# Side-chain replacements in a minibinder against a polymorphic toxin domain protein

The target is a polymorphic toxin type 44 domain-containing protein from Streptomyces.

Target sequence: MDGNVAETWIFEEMKRSAKSDTVGQIRSLLDKPEWYEFGRNYGSDINAALTMWGVKVAPGQDWDHKPLLQERYDLQTLDDYYFKQPGTNREVFYDIYSDVHYGYVGRAAGFDADTLIKGASLGETLLTGDDDQGDQITMRVGMDLYDKYGDNLTEEQLRQGINDAMDRMEQAQRNGENVPQVGNRK

Starting binder sequence: DSRFLRDLLDFLSFQLDYFRSMLDRVIEAVSDSEDRERKIELAVIIFVIIFVLMFDEFRDYTRRNYGR

Co-folded model of the target and the binder:
């Protein structure tokens, strides 16, 4: 598949999600230190924030972009799931777009990186019985993009972030790690 | 010590009350849904994840305040 169309689409999705009422509500919940002041009722606001996040990112929900990508681009065979980086022989598995959205929006909502990674890892483990280290690389790139550029992220900066993620995954492959998300067509 | 034990019991009691409250809301919301069993299962998985994440936060709190 052509990586340009998926990148443009997920960029618009990231901008919309980061500006959503849901992110605004989560930020408000996480900005209330009243819980720490009494040392009791740990995380009532944190529980609410995590519940709102989980409802959004759960399978089949609004911020689960994997099925949305499958439907939007009519992904059928395994080769369809790999998106070609323009001007290169490199291609990347479709979940990179979902992972970058997750990391970017998660940081916009105010969750720290460890919480976002642990949540995704636990969810994947409980739902599929397996957890993939390549997804953590791409989620962290999404987090880095928010931390660097915030709401002012441009599509070119997203493209560079995706290129950096592919470079990191290729380096992990050279180090002997099982990271099948990046490859070369020829 | 008794303060640590009280904080632990308060944490566990709060998480259990929260889980019951939210599970009751989910059950009521999906009572007539064709796929209610799957939706309830997903909600339970979400709450298990939340419990694990909140327990990590509690451990950080106890480490800061009681050296544990």
């Amino acid at each position: 598949m052509d990586g340009n169309v998926a990148e443009t689409w997920i960029f618009e999705e990231m901008k919309r999600s980061a500006k959503s009422d849901t992110v605004g509500q989560i930020r408000s919940l996480l900005d209330k230190p009243e819980w720490y002041e009494f040392g009791r009722n740990y995380g009532s606001d944190i529980n609410a924030a995590l519940t709102m996040w989980g409802v959004k990112v759960a399978p089949g929900q609004d911020w689960d972009h994997k099925p949305l990508l499958q439907e939007r681009y009519d992904l059928q065979t395994l080769d369809d799931y790999y998106f070609k980086q323009p001007g290169t022989n490199r291609e990347v598995f479709y979940d990179i777009y979902s992972d970058v959205h997750y990391g970017y929006v998660g940081r916009a909502a105010g969750f720290d990186a460890d919480t976002l990674i642990k949540g995704a890892s636990l969810g994947e483990t409980l739902l599929t019985g397996d957890d993939d280290q390549g997804d953590q690389i791409t989620m962290r790139v999404g987090m880095d993009l928010y931390d660097k550029y915030g709401d002012n992220l441009t599509e070119e900066q997203l493209r560079q972030g995706i290129n950096d993620a592919m470079d990191r995954m290729e380096q992990a492959q050279r180090n002997g790690e099982n990271v099948p998300q990046v490859g070369n067509r020829k | 010590d008794s303060r640590f034990l009280r904080d632990l019991l308060d944490f566990l009691s709060f998480q259990l009350d929260y889980f019951r409250s939210m599970l009751d809301r989910v059950i009521e919301a999906v009572s007539d849904s064709e796929d209610r069993e799957r939706k309830i299962e997903l909600a339970v998985i979400i709450f298990v994840i939340i419990f694990v994440l909140m327990f990590d936060e509690f451990r950080d709190y106890t480490r800061r305040n009681y050296g544990r």

All structures and binding outcomes here are computer predictions, based on a model's assessment of the interface rather than on measurement.

## Trial 1: F4Y/M54L

F4Y/M54L is predicted to boost binding over the starting design, and both replacements are carried forward. Binder position 4, in helix 1, has no steady target contact before or after. In helix 2, L54 keeps methionine's packing against target I46 and L50 but loses G43.

Meanwhile, binder L53 trades target L50 for G119 and L122, and binder Q15 gains a hydrogen bond to target N47. The less flexible leucine may seat the helix better on this nonpolar patch, although neither replacement is tested alone.

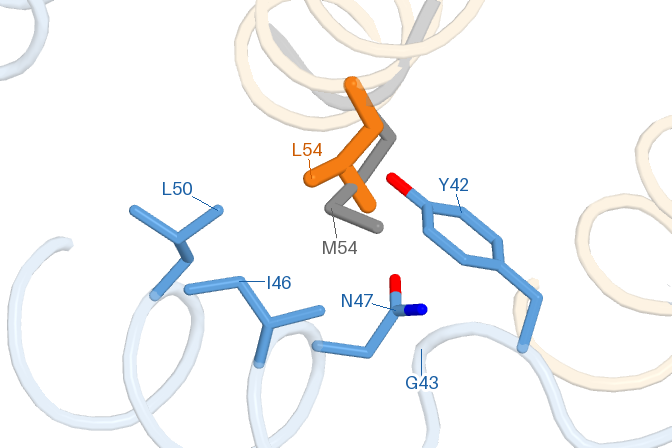
Binder M54L beside target G43, I46 and L50, with the old side chain gray, the new one orange and target residues blue. Each close-up shows one of several predicted models, with close polar atoms joined by dashes; the text counts only contacts that most of the models share.

## Trial 2: I50V/D56E

With I50V/D56E, predicted affinity falls, so the best design so far stands. Binder I50, in helix 2, lies against target L50 and T51, whereas the smaller valine touches N47 and L50. Binder E56 preserves aspartate's salt bridge to target K118 and adds packing against it. Since the charge pair survives, the trimmed hydrophobic side chain is a plausible cause.

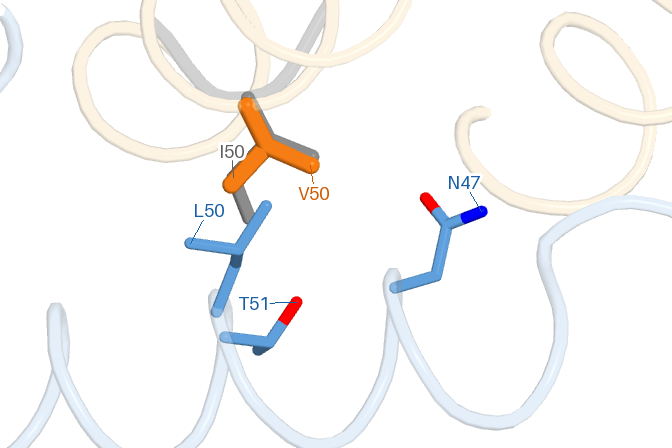
Binder I50V with target N47, L50 and T51.

## Trial 3: Q15D/F47Q

The Q15D/F47Q variant is a far poorer predicted binder and is dropped. Beforehand, binder Q15 hydrogen-bonds to target N47, while binder F47 only grazes target T51. The variant cannot be placed reliably, so its contacts are unknown. Aspartate is shorter than glutamine and may not reach the same partner, while losing the phenylalanine could weaken the binder's own fold.

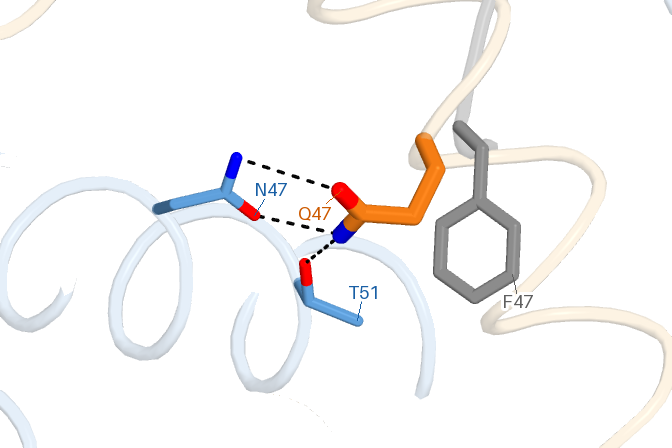
Binder F47Q with target N47 and T51.

## Trial 4: R38S/Y61W

R38S/Y61W is predicted to diminish binding sharply and is not kept. Both positions lie in binder helix 2, where R38 brushes target P59 and Y61 rests against target F38. No dependable binding geometry emerges for the variant. Tryptophan may be too bulky for that aromatic contact, but the loss of arginine could also matter.

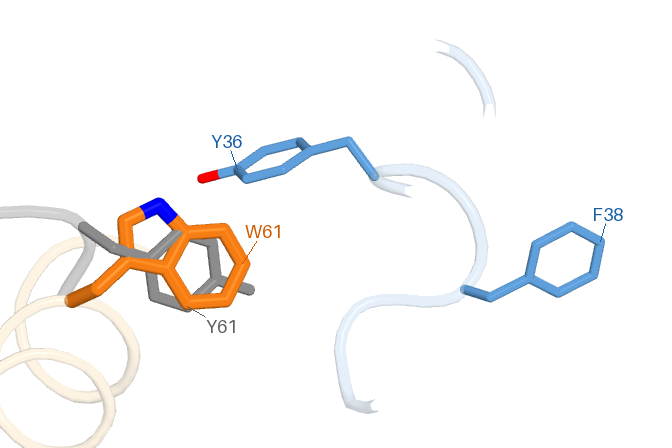
Binder Y61W with target Y36 and F38.

## Trial 5: I45Y/I50V

Predicted affinity is essentially unchanged by I45Y/I50V, and the pair is not adopted. Binder I45, in helix 2, touches only target L126. Tyrosine also reaches A58, P59 and G123, and hydrogen-bonds to the G123 backbone. Binder V50 again loses target T51.

Elsewhere, binder I46 picks up target T51 and binder V48 picks up target L126, while binder L42 loses target A58. A benefit from the tyrosine may be offsetting a cost from the valine.

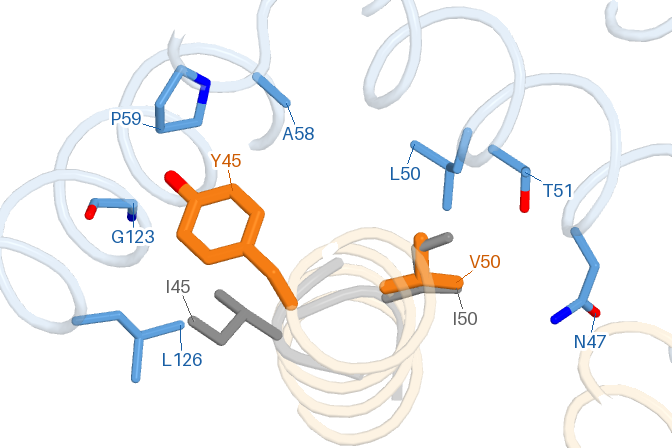
Binder I45Y/I50V with target L50, T51, A58, P59, G123 and L126.

## Trial 6: Y18K/L42Y

Y18K/L42Y makes predicted affinity fall steeply and is discarded. In helix 1, binder Y18 lies against target N47 and hydrogen-bonds to its backbone and to target T51. In helix 2, binder L42 covers target A58 and P59. The variant's placement is uncertain, but flexible, charged lysine is an unlikely substitute for a ring that both packs and hydrogen-bonds. Tyrosine may also crowd the site that leucine fills.

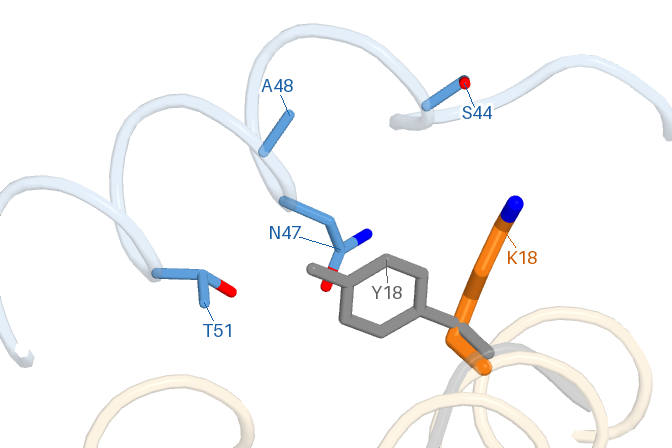
Binder Y18K, with the variant laid onto the earlier design's pose, beside target S44, N47, A48 and T51.

## Trial 7: E57R/F58R

E57R/F58R gives a much poorer predicted binder, leaving the best design so far in place. Binder E57 and F58, late in helix 2, both contact target F38, and E57 also sits near the negatively charged target D112. Reversing that charge looks attractive, yet the variant has no trustworthy docked structure. Any electrostatic benefit may be outweighed by replacing the neighboring aromatic ring with another charge.

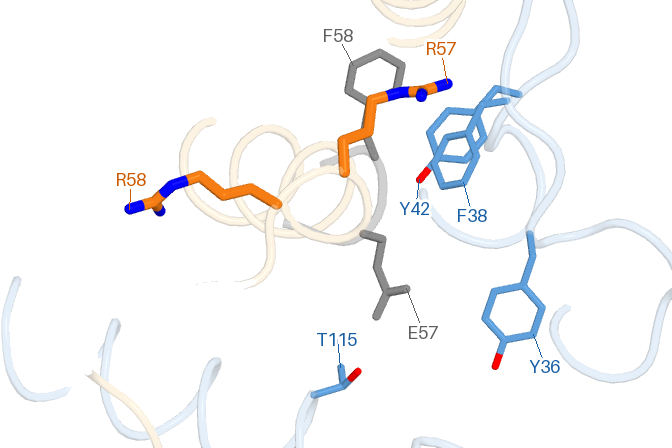
Binder E57R/F58R, superimposed on the earlier design's pose, with target Y36, F38, Y42 and T115.

## Trial 8: L8M/I45Y

Predicted affinity rises with L8M/I45Y, and both replacements join the best design so far. Binder position 8, in helix 1, makes no lasting target contact as either residue. Binder Y45 extends isoleucine's contact with target L126 to P59, G123 and L127, and again hydrogen-bonds to the G123 backbone. Binder L42 also gains target Q61, and binder I46 gains target A58.

Glycine leaves room for a ring and exposes its backbone to a hydroxyl, which may explain why tyrosine fits. The comparison with trial 5 suggests that Y45 helps when binder I50 is intact, though L8M may contribute.

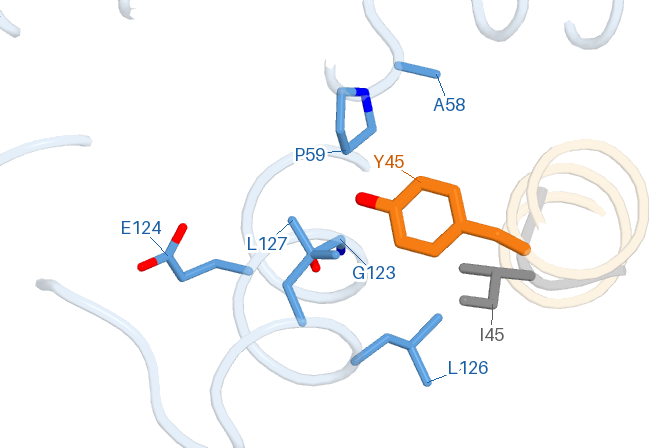
Binder I45Y with target P59, G123, L126 and L127.

## Trial 9: Q15H/Y45L

Q15H/Y45L is predicted to diminish binding greatly and is set aside. The new contacts cannot be read with confidence. At binder position 45, leucine lacks the hydroxyl for bonding to target G123 and probably cannot span from target P59 to L127. Histidine at binder position 15 may also miss target N47, so both helices could lose a polar anchor.

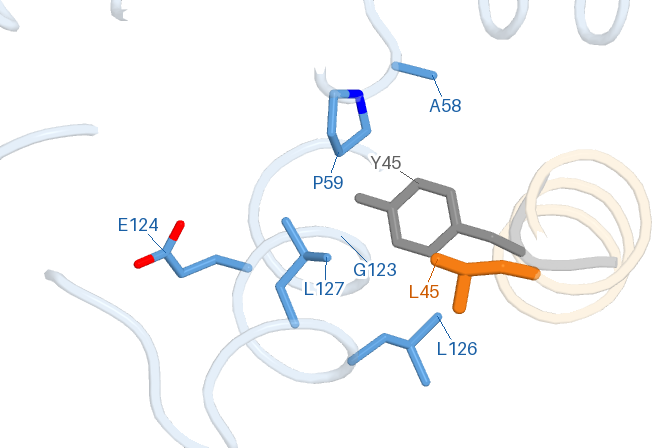
Binder Y45L, laid onto the earlier design's pose, with target P59, G123, L126 and L127.

## Trial 10: F11W/I49L

With F11W/I49L, predicted affinity falls markedly, and neither replacement is retained. Binder F11, in helix 1, meets target Y42 through packing and a backbone hydrogen bond. Binder I49, in helix 2, nestles against target L122 and L126. The variant has no reliable placement, even though both side chains stay hydrophobic. Shape may be the issue, since tryptophan is larger than phenylalanine and leucine branches differently from isoleucine.

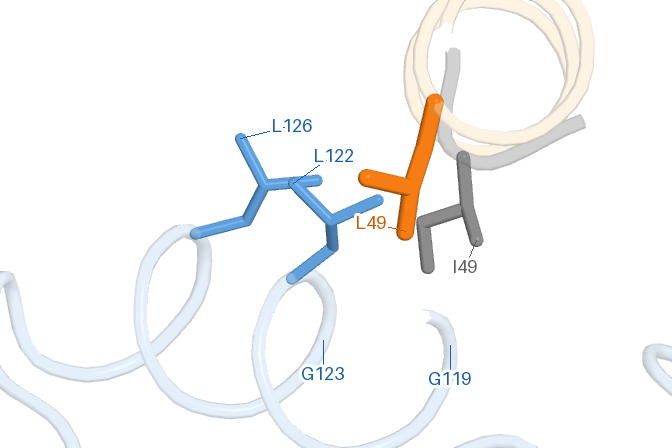
Binder I49L, overlaid on the earlier design's pose, with target G119, L122, G123 and L126.

## Trial 11: D10M/F58M

The D10M/F58M variant is a far poorer predicted binder and goes no further. Before the change, binder D10 has a backbone hydrogen bond with target Y42, and binder F58 leans on target F38. Afterward, the docking is too uncertain to interpret. As in trial 7, losing the F58 ring may be costly, but each time another replacement accompanies it.

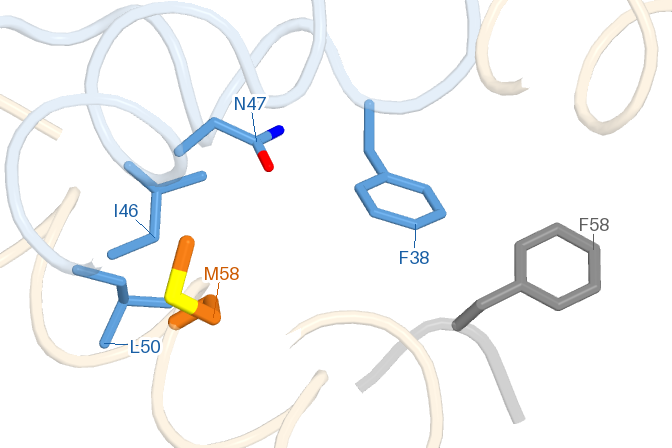
Binder F58M, laid onto the earlier design's pose, with target F38, I46, N47 and L50.

## Trial 12: M22P/L42Y

M22P/L42Y is predicted to diminish binding severely and is rejected. Binder M22 only skims target T51, while binder L42 now contacts target A58 and Q61. No convincing complex is predicted for the variant. Proline lacks the backbone NH that a helix uses for hydrogen bonding, so it may distort helix 1, and L42Y is again a suspect.

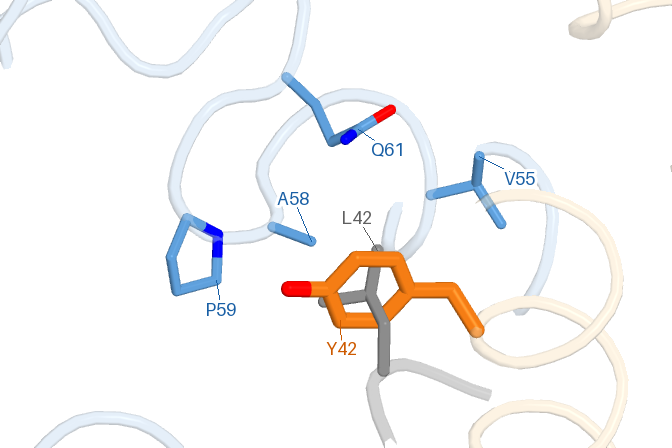
Binder L42Y with target V55, A58, P59 and Q61.

## Trial 13: F11M/L42Y

Predicted affinity falls sharply with F11M/L42Y, so the trial 8 design remains the best design so far. Binder M11 touches target F38 in place of phenylalanine's contacts with target Y42. The binder's new Y42 meets target L127 instead of A58 and Q61.

Binder Y45, about a helical turn away, loses its packing with target P59 and G123, along with the hydrogen bond. The added ring may displace Y45, which would fit the large predicted losses in trials 6 and 12, although L42Y is never isolated.

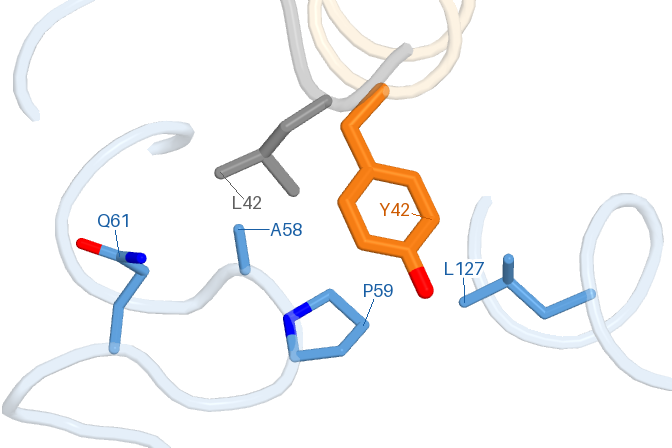
Binder L42Y with target A58, P59, Q61 and L127.

## Trial 14: M22N/E34D

M22N/E34D yields a better predicted binder, which becomes the best design so far. Binder N22 gives up methionine's marginal touch on target T51, and binder position 34, in the loop, has no steady target contact either way.

Binder Y18 exchanges its hydrogen bonds to target N47 and T51 for one to the target A48 backbone. Binder A29 gains packing with target V55, as does binder V30 with target Q61. Helix 1 and the loop may settle differently, but the replaced residues' own contacts do not explain the gain.

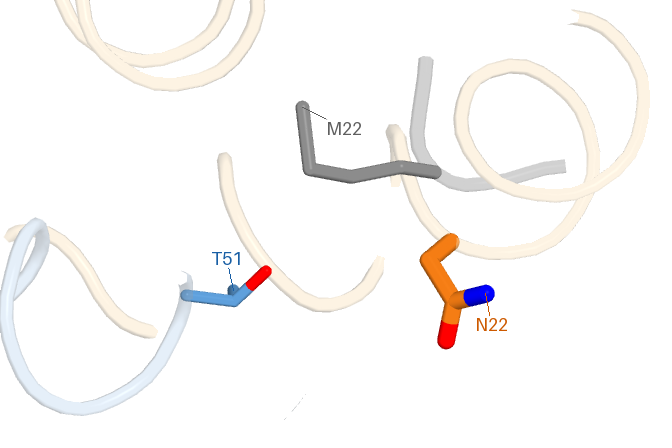
Binder M22N with target T51.

## Trial 15: V52L/D56Q

V52L/D56Q is predicted to diminish binding strongly and is not carried forward. In helix 2, binder V52 sits against target L122, and binder D56 by now only just reaches target K118. Neither new residue holds a steady contact, and the binder shifts on the target.

Binder F14 loses target Y42 and G43, while binder Q15 switches from target N47 to the target Y42 backbone. New contacts from binder R25 and V26, to target L29 and M52 respectively, apparently fail to compensate. Extra bulk at position 52 or the lost charge at 56 could drive the shift.

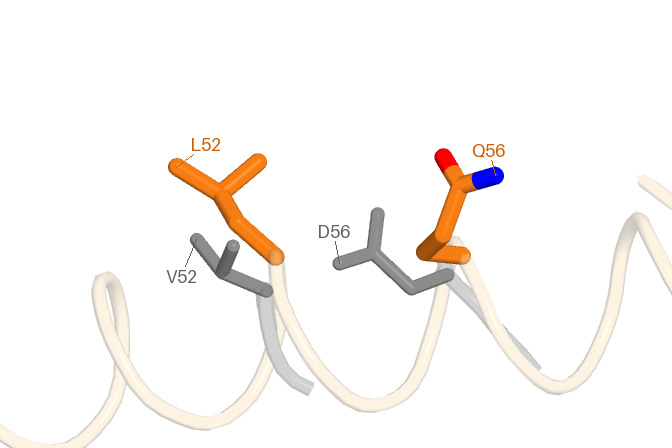
Binder V52L/D56Q, with the old binder laid onto the new pose and no target residue close enough to be drawn.

## The final design: F4Y/L8M/M22N/E34D/I45Y/M54L

The overall best design comes from trial 14. It is a far better predicted binder than the start, and its interface is modelled with confidence.

Final binder sequence: DSRYLRDMLDFLSFQLDYFRSNLDRVIEAVSDSDDRERKIELAVYIFVIIFVLLFDEFRDYTRRNYGR

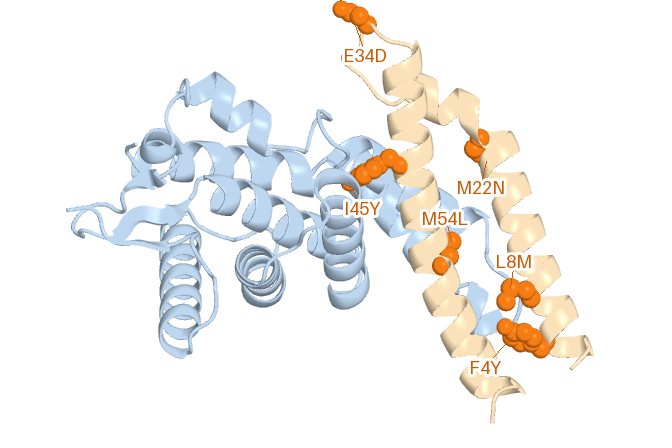
The whole final complex, with the target pale blue, the binder pale orange and side chains that differ from the start as orange spheres.

## What this target wants from a binder

The predictions favor a closely fitted hydrophobic face on binder helix 2. Binder L42 and I46 cover target G54, V55, A58 and P59, while binder I50 and L54 cover target I46, L50 and T51. Binder I49, V52 and L53 gather around target L122. Among these aliphatic side chains, tyrosine is favored at position 45, where it spans target P59 to L127 and hydrogen-bonds to the G123 backbone.

On helix 1, the predictions favor aromatic and neutral polar groups: binder F11 and F14 against target Y42, binder Q15 bonded to target N47, and binder Y18 at target N47 and A48. Binder A29, V30 and S31 extend the interface to target V55 and Q61.

Because the replacements come in pairs, the cautions are tentative. The predictions disfavor tyrosine at binder position 42, valine at 50, proline within helix 1, replacement of Q15, and loss of the rings at 11, 18 or 58. Even conservative replacements at 49 and 52 accompany large predicted losses, so this surface appears to need the matching side-chain shape as well as hydrophobicity.